The starting design is a 66-residue minibinder of three helices, set against a RimJ/RimL family protein N-acetyltransferase from Cohaesibacter. All structures and binding outcomes here are computed predictions, not measurements.

Target sequence: MLPTYETERLIFRERTLDDLDACVAMDLDPEVVKYIRPTPPEPEHRIFMRESISRDYGDGLGFWSIFEKAGEGVEGAFIGWVLLVPLAGEGPEVEIGYRFVQRAWGKGYATEAAIVIREYSFQKLGLDAICGVTDPDNAASQHVLQKIGLSRKGDRFAYGEVLSFFLLTRENWIAGSAERETHGQV

Starting binder: MDEEEFEEAKRNIKLWFLAYLKEKEQEFGENYGKKYVEQIEELKEEVKKMDDDDFFEFYIHLKNRF

In silico complex, binder last:
Amino acid sequence: MLPTYETERLIFRERTLDDLDACVAMDLDPEVVKYIRPTPPEPEHRIFMRESISRDYGDGLGFWSIFEKAGEGVEGAFIGWVLLVPLAGEGPEVEIGYRFVQRAWGKGYATEAAIVIREYSFQKLGLDAICGVTDPDNAASQHVLQKIGLSRKGDRFAYGEVLSFFLLTRENWIAGSAERETHGQV
Amino acid sequence: MDEEEFEEAKRNIKLWFLAYLKEKEQEFGENYGKKYVEQIEELKEEVKKMDDDDFFEFYIHLKNRF
Repeated sequence: MLPTYETERLIFRERTLDDLDACVAMDLDPEVVKYIRPTPPEPEHRIFMRESISRDYGDGLGFWSIFEKAGEGVEGAFIGWVLLVPLAGEGPEVEIGYRFVQRAWGKGYATEAAIVIREYSFQKLGLDAICGVTDPDNAASQHVLQKIGLSRKGDRFAYGEVLSFFLLTRENWIAGSAERETHGQV
Repeated sequence: MDEEEFEEAKRNIKLWFLAYLKEKEQEFGENYGKKYVEQIEELKEEVKKMDDDDFFEFYIHLKNRF
């Protein structure tokens, strides 16, 4: 079972089958999936999504559904998810990723959510590194990865795609934390 | 969900993905060169050898990232 989190604006909880309709609806928006492999047609996509949501990744890994707060501790609207899973299902790298509904864009939500999961990765799980992959043309996604401290390490062919690969090591996360503390940043 | 419906979905996603890789092969040949075309060809052959269950396990890990 994944831990729950709360920020000033967001609530995080383990993604469950209660989120199935919202996840499918998000993926139907062509702007949301613009840089993502084409979604198979219905009913295959919903069947896939049900299986994906039901999967147990173990080791404190998986998906968090993200909600706007409607009050203290109160879930409002579903706005997307953040994942932490083995890259390509095998690792050894652990991938951070995210997807948000279009109405949630431009508010800093992806960065806010990804920072929480970044800290969880290193503080609670004790990982040696996290990575992210994204389409080379997806500047917004690359920007979020860079904002949370990942650095571009080149291109990789993966999943039938040429993807930009980003990495943050524990060593660099430690160094970045020290700089934030020294300069009074939180 | 109906077990037959789930088994049919796995086969349909596999066929859809092979068609997608064929399209990507043309794109890579035009934009990225021979190395990536060879990697696409290798992936297509690996996917064709998979039964529907093996393919679905492979595929679910692909889609979880996005």

The binder's first and third helices meet the target helix bearing Glu44, Ile47 and Phe48. The first also runs along the target's Arg37 to Pro41 loop, while the second rests on target Phe157. Mutations are always in the binder, and each mutant is compared with the baseline, the best design so far.

Does changing isoleucine 13 to glutamine strengthen binding? This first-helix residue packs against target Glu44. No, predicted binding gets weaker. The mutant has no reliable pose, so its contacts are unknown, but a polar amide may fill this spot less well than a branched hydrocarbon.

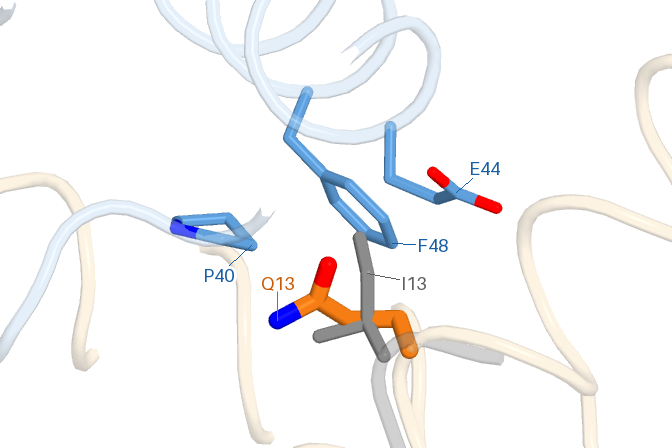
Isoleucine 13 to glutamine, with the old side chain gray, the new one orange, and target Pro40, Glu44 and Phe48 blue. These views use one predicted model apiece and draw its polar contacts as dashes; the description keeps to bonds found in a majority of the models.

What is expected from tyrosine 20 to arginine, leucine 21 to asparagine and arginine 65 to lysine? Tyr20 lies on target Arg37 and Pro38 and hydrogen-bonds to Glu161, while Leu21 grazes Gly160. In the binder's tail, Arg65 contacts target Glu95, Val133 and Tyr159, near the like-charged Arg37. Binding is probably diminished, and the pose is uncertain. Arg20 may be repelled by target Arg37, though the mutations cannot be separated.

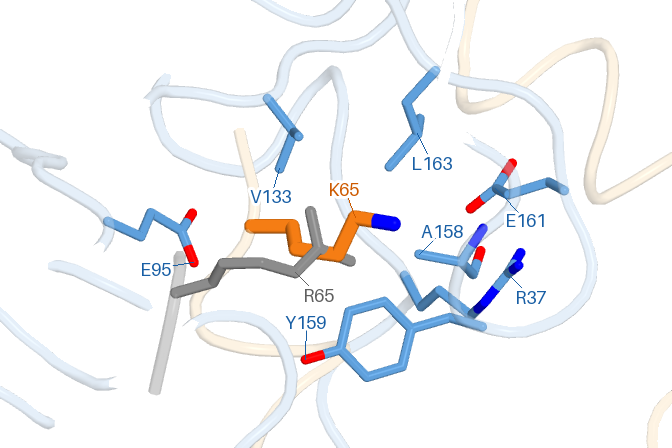
Arginine 65 to lysine, with target Arg37, Glu95, Val133 and Tyr159.

Do asparagine 12 to tryptophan, phenylalanine 28 to threonine and leucine 43 to tryptophan improve affinity? Asn12 hydrogen-bonds to target Glu44, Phe28 covers Phe157 and Gly160 to Val162, and second-helix Leu43 brushes Tyr159 and Gly160. No, predicted affinity is much poorer. No dependable pose emerges; two bulky rings may crowd the interface while threonine covers too little.

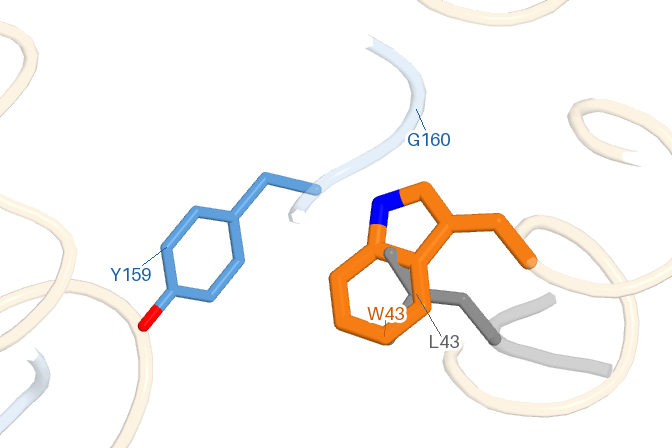
Leucine 43 to tryptophan, with target Tyr159 and Gly160.

What happens with phenylalanine 28 to tryptophan, phenylalanine 56 to leucine, isoleucine 60 to glutamate and leucine 62 to glutamine? Phe28 sits by target Val162. On the third helix, Phe56 touches target Phe48 and Glu51, Ile60 touches Phe48, Ser52 and Arg55, and Leu62 touches Tyr159. Binding likely falls sharply. The placement is unresolved, but burying a charge against target Phe48 is one plausible cost.

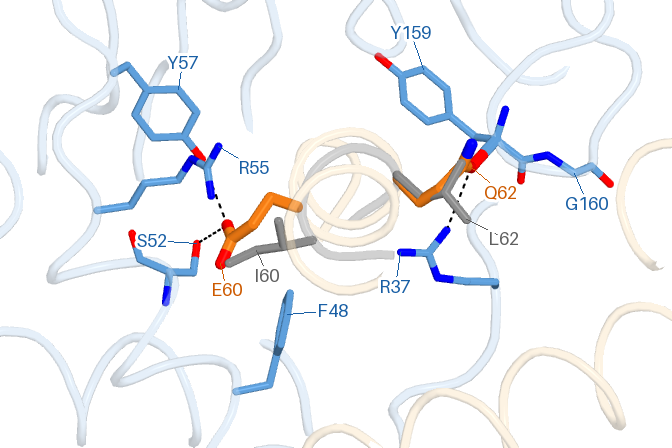
Isoleucine 60 to glutamate and leucine 62 to glutamine, with target Phe48, Ser52, Arg55 and Tyr159.

Do alanine 9 to leucine, tyrosine 32 to phenylalanine, leucine 43 to alanine and leucine 62 to phenylalanine strengthen binding? Ala9 meets target Ile47 and Tyr32 meets Val162, while both leucines lie by Tyr159. No, modelled binding weakens. Leu9 adds target Glu44, and Ala43, Phe62 and several unchanged residues gather around Tyr159. However, Phe32 has no steady contact, Phe56 leaves target Phe48, and Glu5 leaves Ile47. Those losses may outweigh the gains.

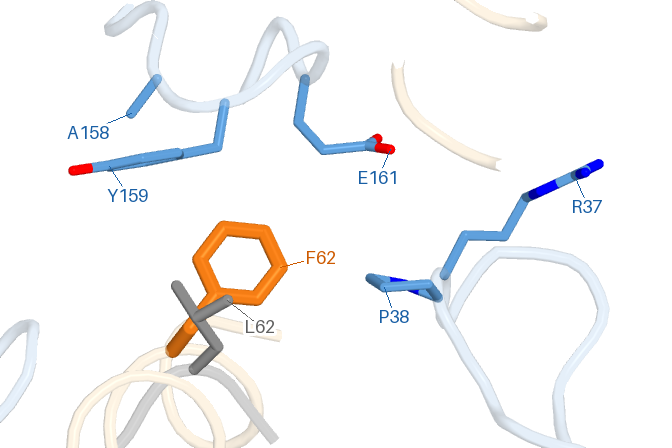
Leucine 62 to phenylalanine, with target Arg37, Pro38 and Tyr159.

What should we expect from phenylalanine 66 to glycine? The binder's terminal residue rests on target Ile36. Binding is probably unchanged. Gly66 only skims target Tyr98, and neighbouring Arg65 trades its Glu95 contact for Leu163 and a backbone hydrogen bond to Arg99. The tail seems able to rearrange and compensate.

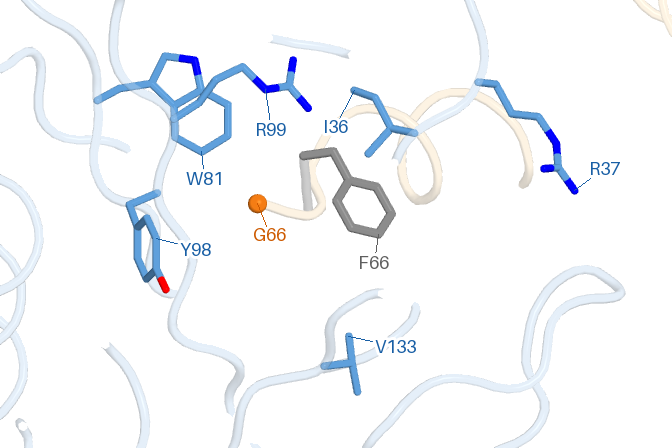
Phenylalanine 66 to glycine, with target Ile36, Tyr98 and Arg99.

Does histidine 61 to alanine give better affinity than the baseline? This third-helix residue leans on the target loop at Ala88 and Gly89. No, computed affinity is about equal. Alanine hardly reaches that loop, while binder Phe17 picks up target Arg37. The histidine ring appears dispensable.

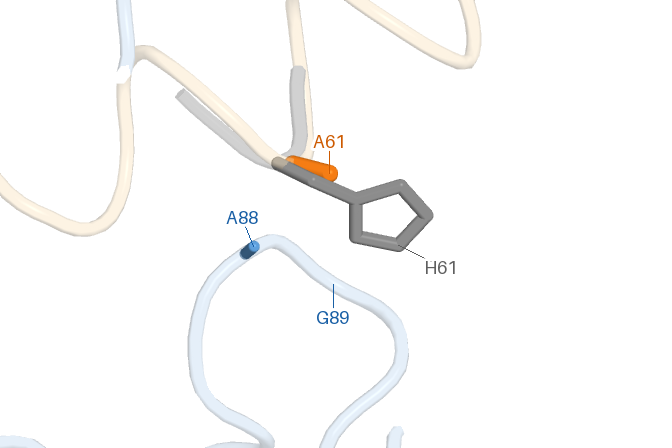
Histidine 61 to alanine, with target Ala88 and Gly89.

What happens with alanine 9 to tyrosine, tyrosine 20 to arginine, leucine 43 to valine and arginine 65 to aspartate? The original residues contact target Ile47, Arg37, Tyr159 (lightly) and Glu95, respectively. Binding likely drops steeply, with no trustworthy pose. Arg20 near target Arg37 and Asp65 near target Glu95 could both bring like charges together.

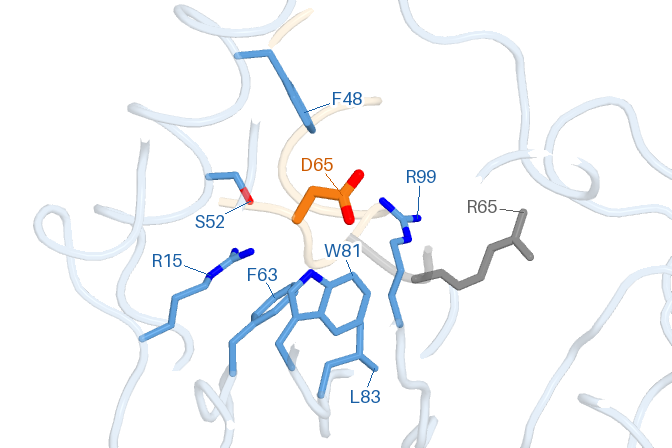
Arginine 65 to aspartate, laid onto the earlier design's pose, with target Phe48, Phe63, Trp81 and Arg99.

Is binding strengthened by tryptophan 16 to phenylalanine, tyrosine 36 to serine, tyrosine 59 to leucine and isoleucine 60 to valine? Trp16 spans target Pro38 to Pro41, Tyr36 covers Phe157 and Val162, and Tyr59 and Ile60 share Phe48. No, binding is predicted to weaken. The pose is unsettled; shrinking four side chains at once may remove too much packing, without each change being harmful.

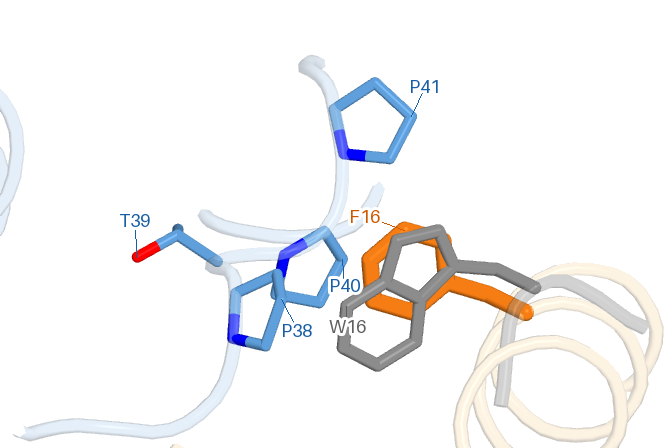
Tryptophan 16 to phenylalanine, with target Pro38, Thr39, Pro40 and Pro41.

What is the expected outcome of phenylalanine 6 to serine, leucine 21 to aspartate and tyrosine 59 to isoleucine? Phe6 presses on target Ile47, Leu21 just reaches Gly160, and Tyr59 meets Phe48. Binding is probably greatly diminished. Without a credible pose, we can only suspect that serine uncovers target Ile47 or that aspartate sits too near target Glu161.

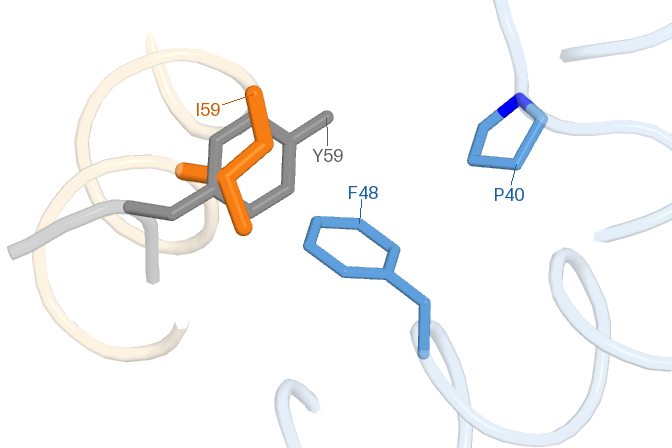
Tyrosine 59 to isoleucine, with target Pro40 and Phe48.

Do alanine 9 to methionine, asparagine 12 to tyrosine and tryptophan 16 to threonine improve affinity? These first-helix residues face target Ile47, Glu44 and the Pro38 to Pro41 stretch, respectively. No, predicted affinity is far poorer, and the binder's position is unclear. Prolines stack well against aromatic rings, so threonine may be a poor substitute; losing Asn12's hydrogen bond could also matter.

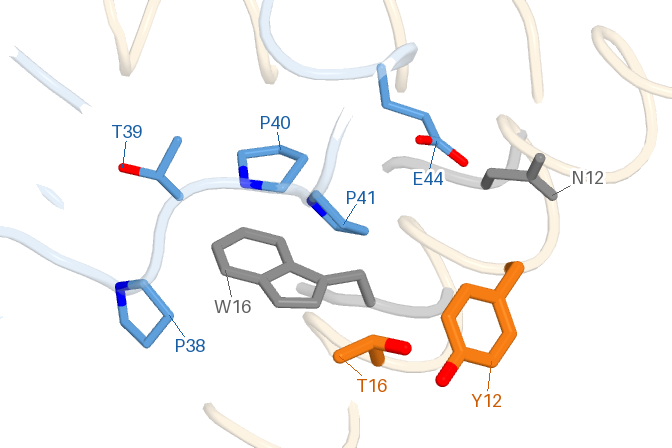
Tryptophan 16 to threonine and asparagine 12 to tyrosine, with target Pro38 to Pro41 and Glu44.

What happens with tryptophan 16 to phenylalanine alone? The tryptophan lies across target Pro38, Thr39, Pro40 and Pro41. Binding likely goes up, and this mutant becomes the baseline. Phe16 touches the same four residues, so the contacts do not explain the gain, although a smaller ring may fit more comfortably. The earlier setback involving Phe16 probably came from its companion mutations.

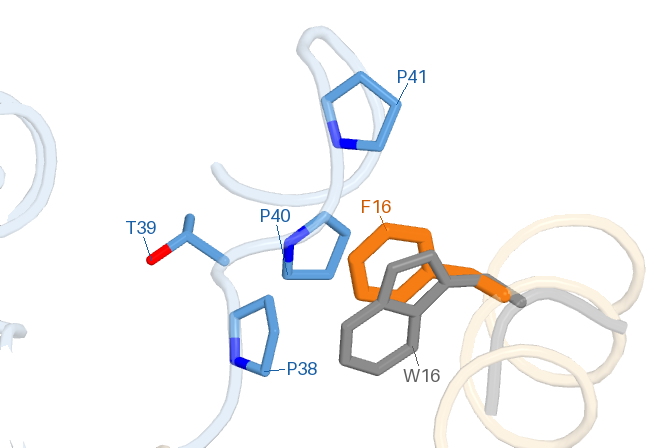
Tryptophan 16 to phenylalanine, with target Pro38 to Pro41.

Do tyrosine 20 to phenylalanine, phenylalanine 58 to tryptophan, tyrosine 59 to leucine and leucine 62 to glutamate strengthen binding? In the new baseline, Tyr20 still hydrogen-bonds to target Glu161, Phe58 touches Tyr159, Tyr59 touches Phe48, and Leu62 touches Arg37 and Tyr159. Yes, predicted binding strengthens, and all four carry forward.

Phe20 gives up the hydrogen bond but packs against target Arg37, Pro38, Gly160 and Glu161. Leu59 keeps Phe48, while Trp58 has no lasting target contact. Glu62 forms a salt bridge with target Arg37 and a backbone hydrogen bond with Gly89, and binder Lys63 now pairs with target Glu95. The matched charges may help, though no mutation is isolated.

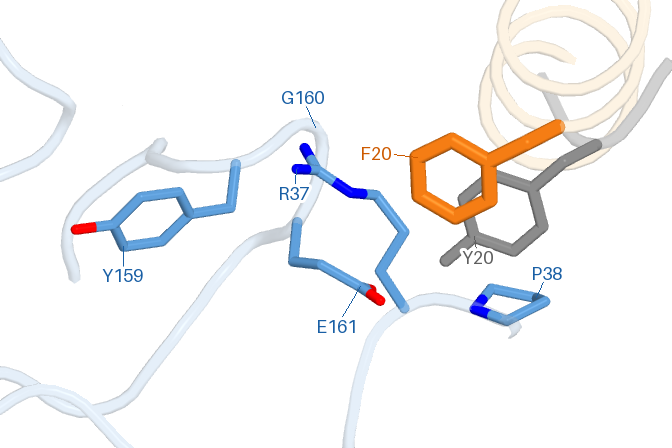
Tyrosine 20 to phenylalanine, with target Arg37, Pro38, Gly160 and Glu161.

What is expected from methionine 1 to lysine, tyrosine 32 to valine, lysine 63 to asparagine and phenylalanine 66 to leucine? Met1 touches target Ile47, Tyr32 touches Val162, Lys63 pairs with Glu95, and Phe66 now lies on Pro40 and Phe48. Binding is probably much diminished. Leu66 keeps its partners, but Lys1 and Val32 lose theirs, and Asn63 offers target Glu95 only a hydrogen bond. Binder Lys24 also loses its salt bridge to target Glu161. These losses plausibly add up.

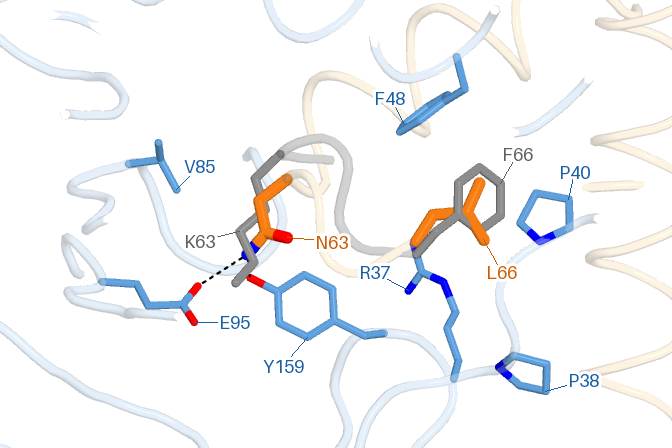
Phenylalanine 66 to leucine and lysine 63 to asparagine, with target Pro40, Phe48 and Glu95.

Does phenylalanine 20 to arginine improve affinity? The ring sits among target Arg37, Pro38, Gly160 and Glu161. No, modelled affinity is poorer. Of those, Arg20 keeps only Pro38, and the salt bridges from binder Glu62 to target Arg37 and binder Glu57 to target Arg55 disappear. Lost packing and repulsion from Arg37 are likely causes, consistent with both earlier Arg20 mutants.

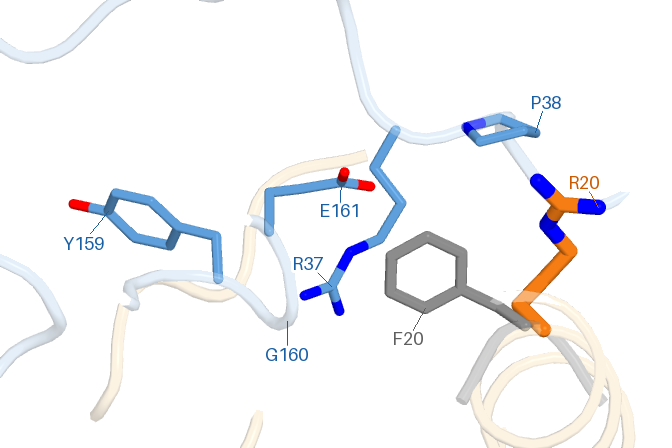
Phenylalanine 20 to arginine, with target Arg37, Pro38, Gly160 and Glu161.

What happens with phenylalanine 28 to isoleucine, isoleucine 60 to leucine and histidine 61 to alanine? Phe28 contacts target Phe157, Glu161 and Val162, Ile60 contacts Phe48, Glu51 and Arg55, and His61 grazes Gly89. Binding likely rises, and all three are kept. Ile28 retains only Val162 and Ala61 makes glancing contacts, but Leu60 adds target Ser52 and a backbone hydrogen bond to Arg55. Leucine and alanine both favor helices and may seat the third helix better, though the credit is shared.

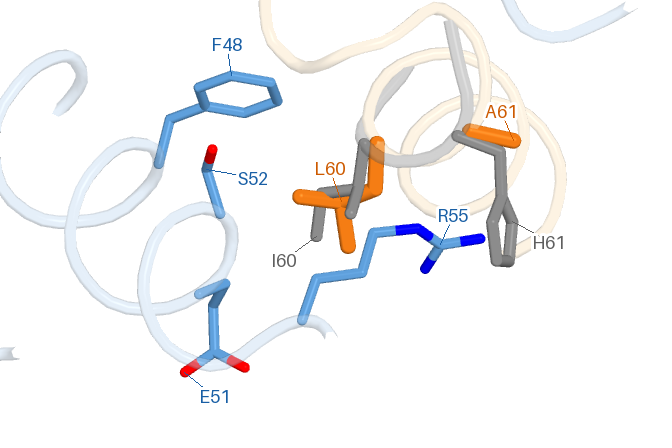
Isoleucine 60 to leucine and histidine 61 to alanine, with target Phe48, Glu51, Ser52 and Arg55.

This mutant is the best overall, with a confidently modelled interface and far better predicted binding than the start.

Final binder: MDEEEFEEAKRNIKLFFLAFLKEKEQEIGENYGKKYVEQIEELKEEVKKMDDDDFFEWLLAEKNRF

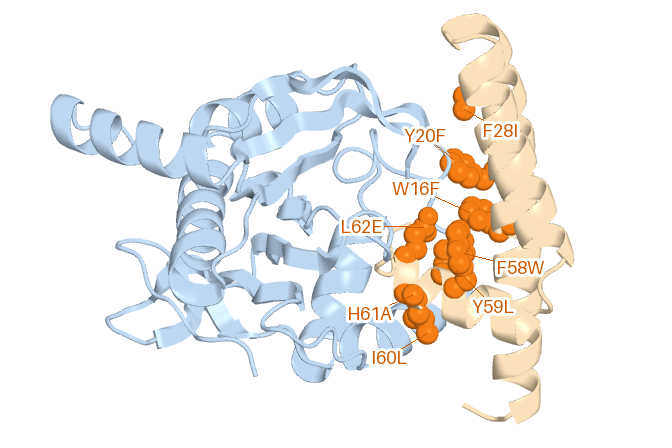
The final complex, with the target pale blue, the binder pale orange, and side chains that differ from the start as orange spheres.

The predictions favor hydrophobic cover on three parts of this target. Its Arg37 to Pro41 loop suits phenylalanines at binder positions 16 and 20. Its helix takes binder Phe6 and Ala9 at Ile47, Ile13 at Glu44, and Phe56, Leu59 and Leu60 at Phe48. Its Phe157 and Val162 patch takes binder Ile28, Tyr32 and Tyr36. The favored design also gives the target's charges partners: binder Glu62 for Arg37, Glu57 for Arg55, Lys63 for Glu95, Lys24 for Glu161 and Asn12 for Glu44.

Binder positions 61 and 66 tolerate small side chains, at least in the starting design. The clearest things to avoid are arginine at 20 and glutamine at 13. Evidence from combined mutations also cautions against bulky rings at 12, a charge at 60, and small polar residues at 6, 16 or 36.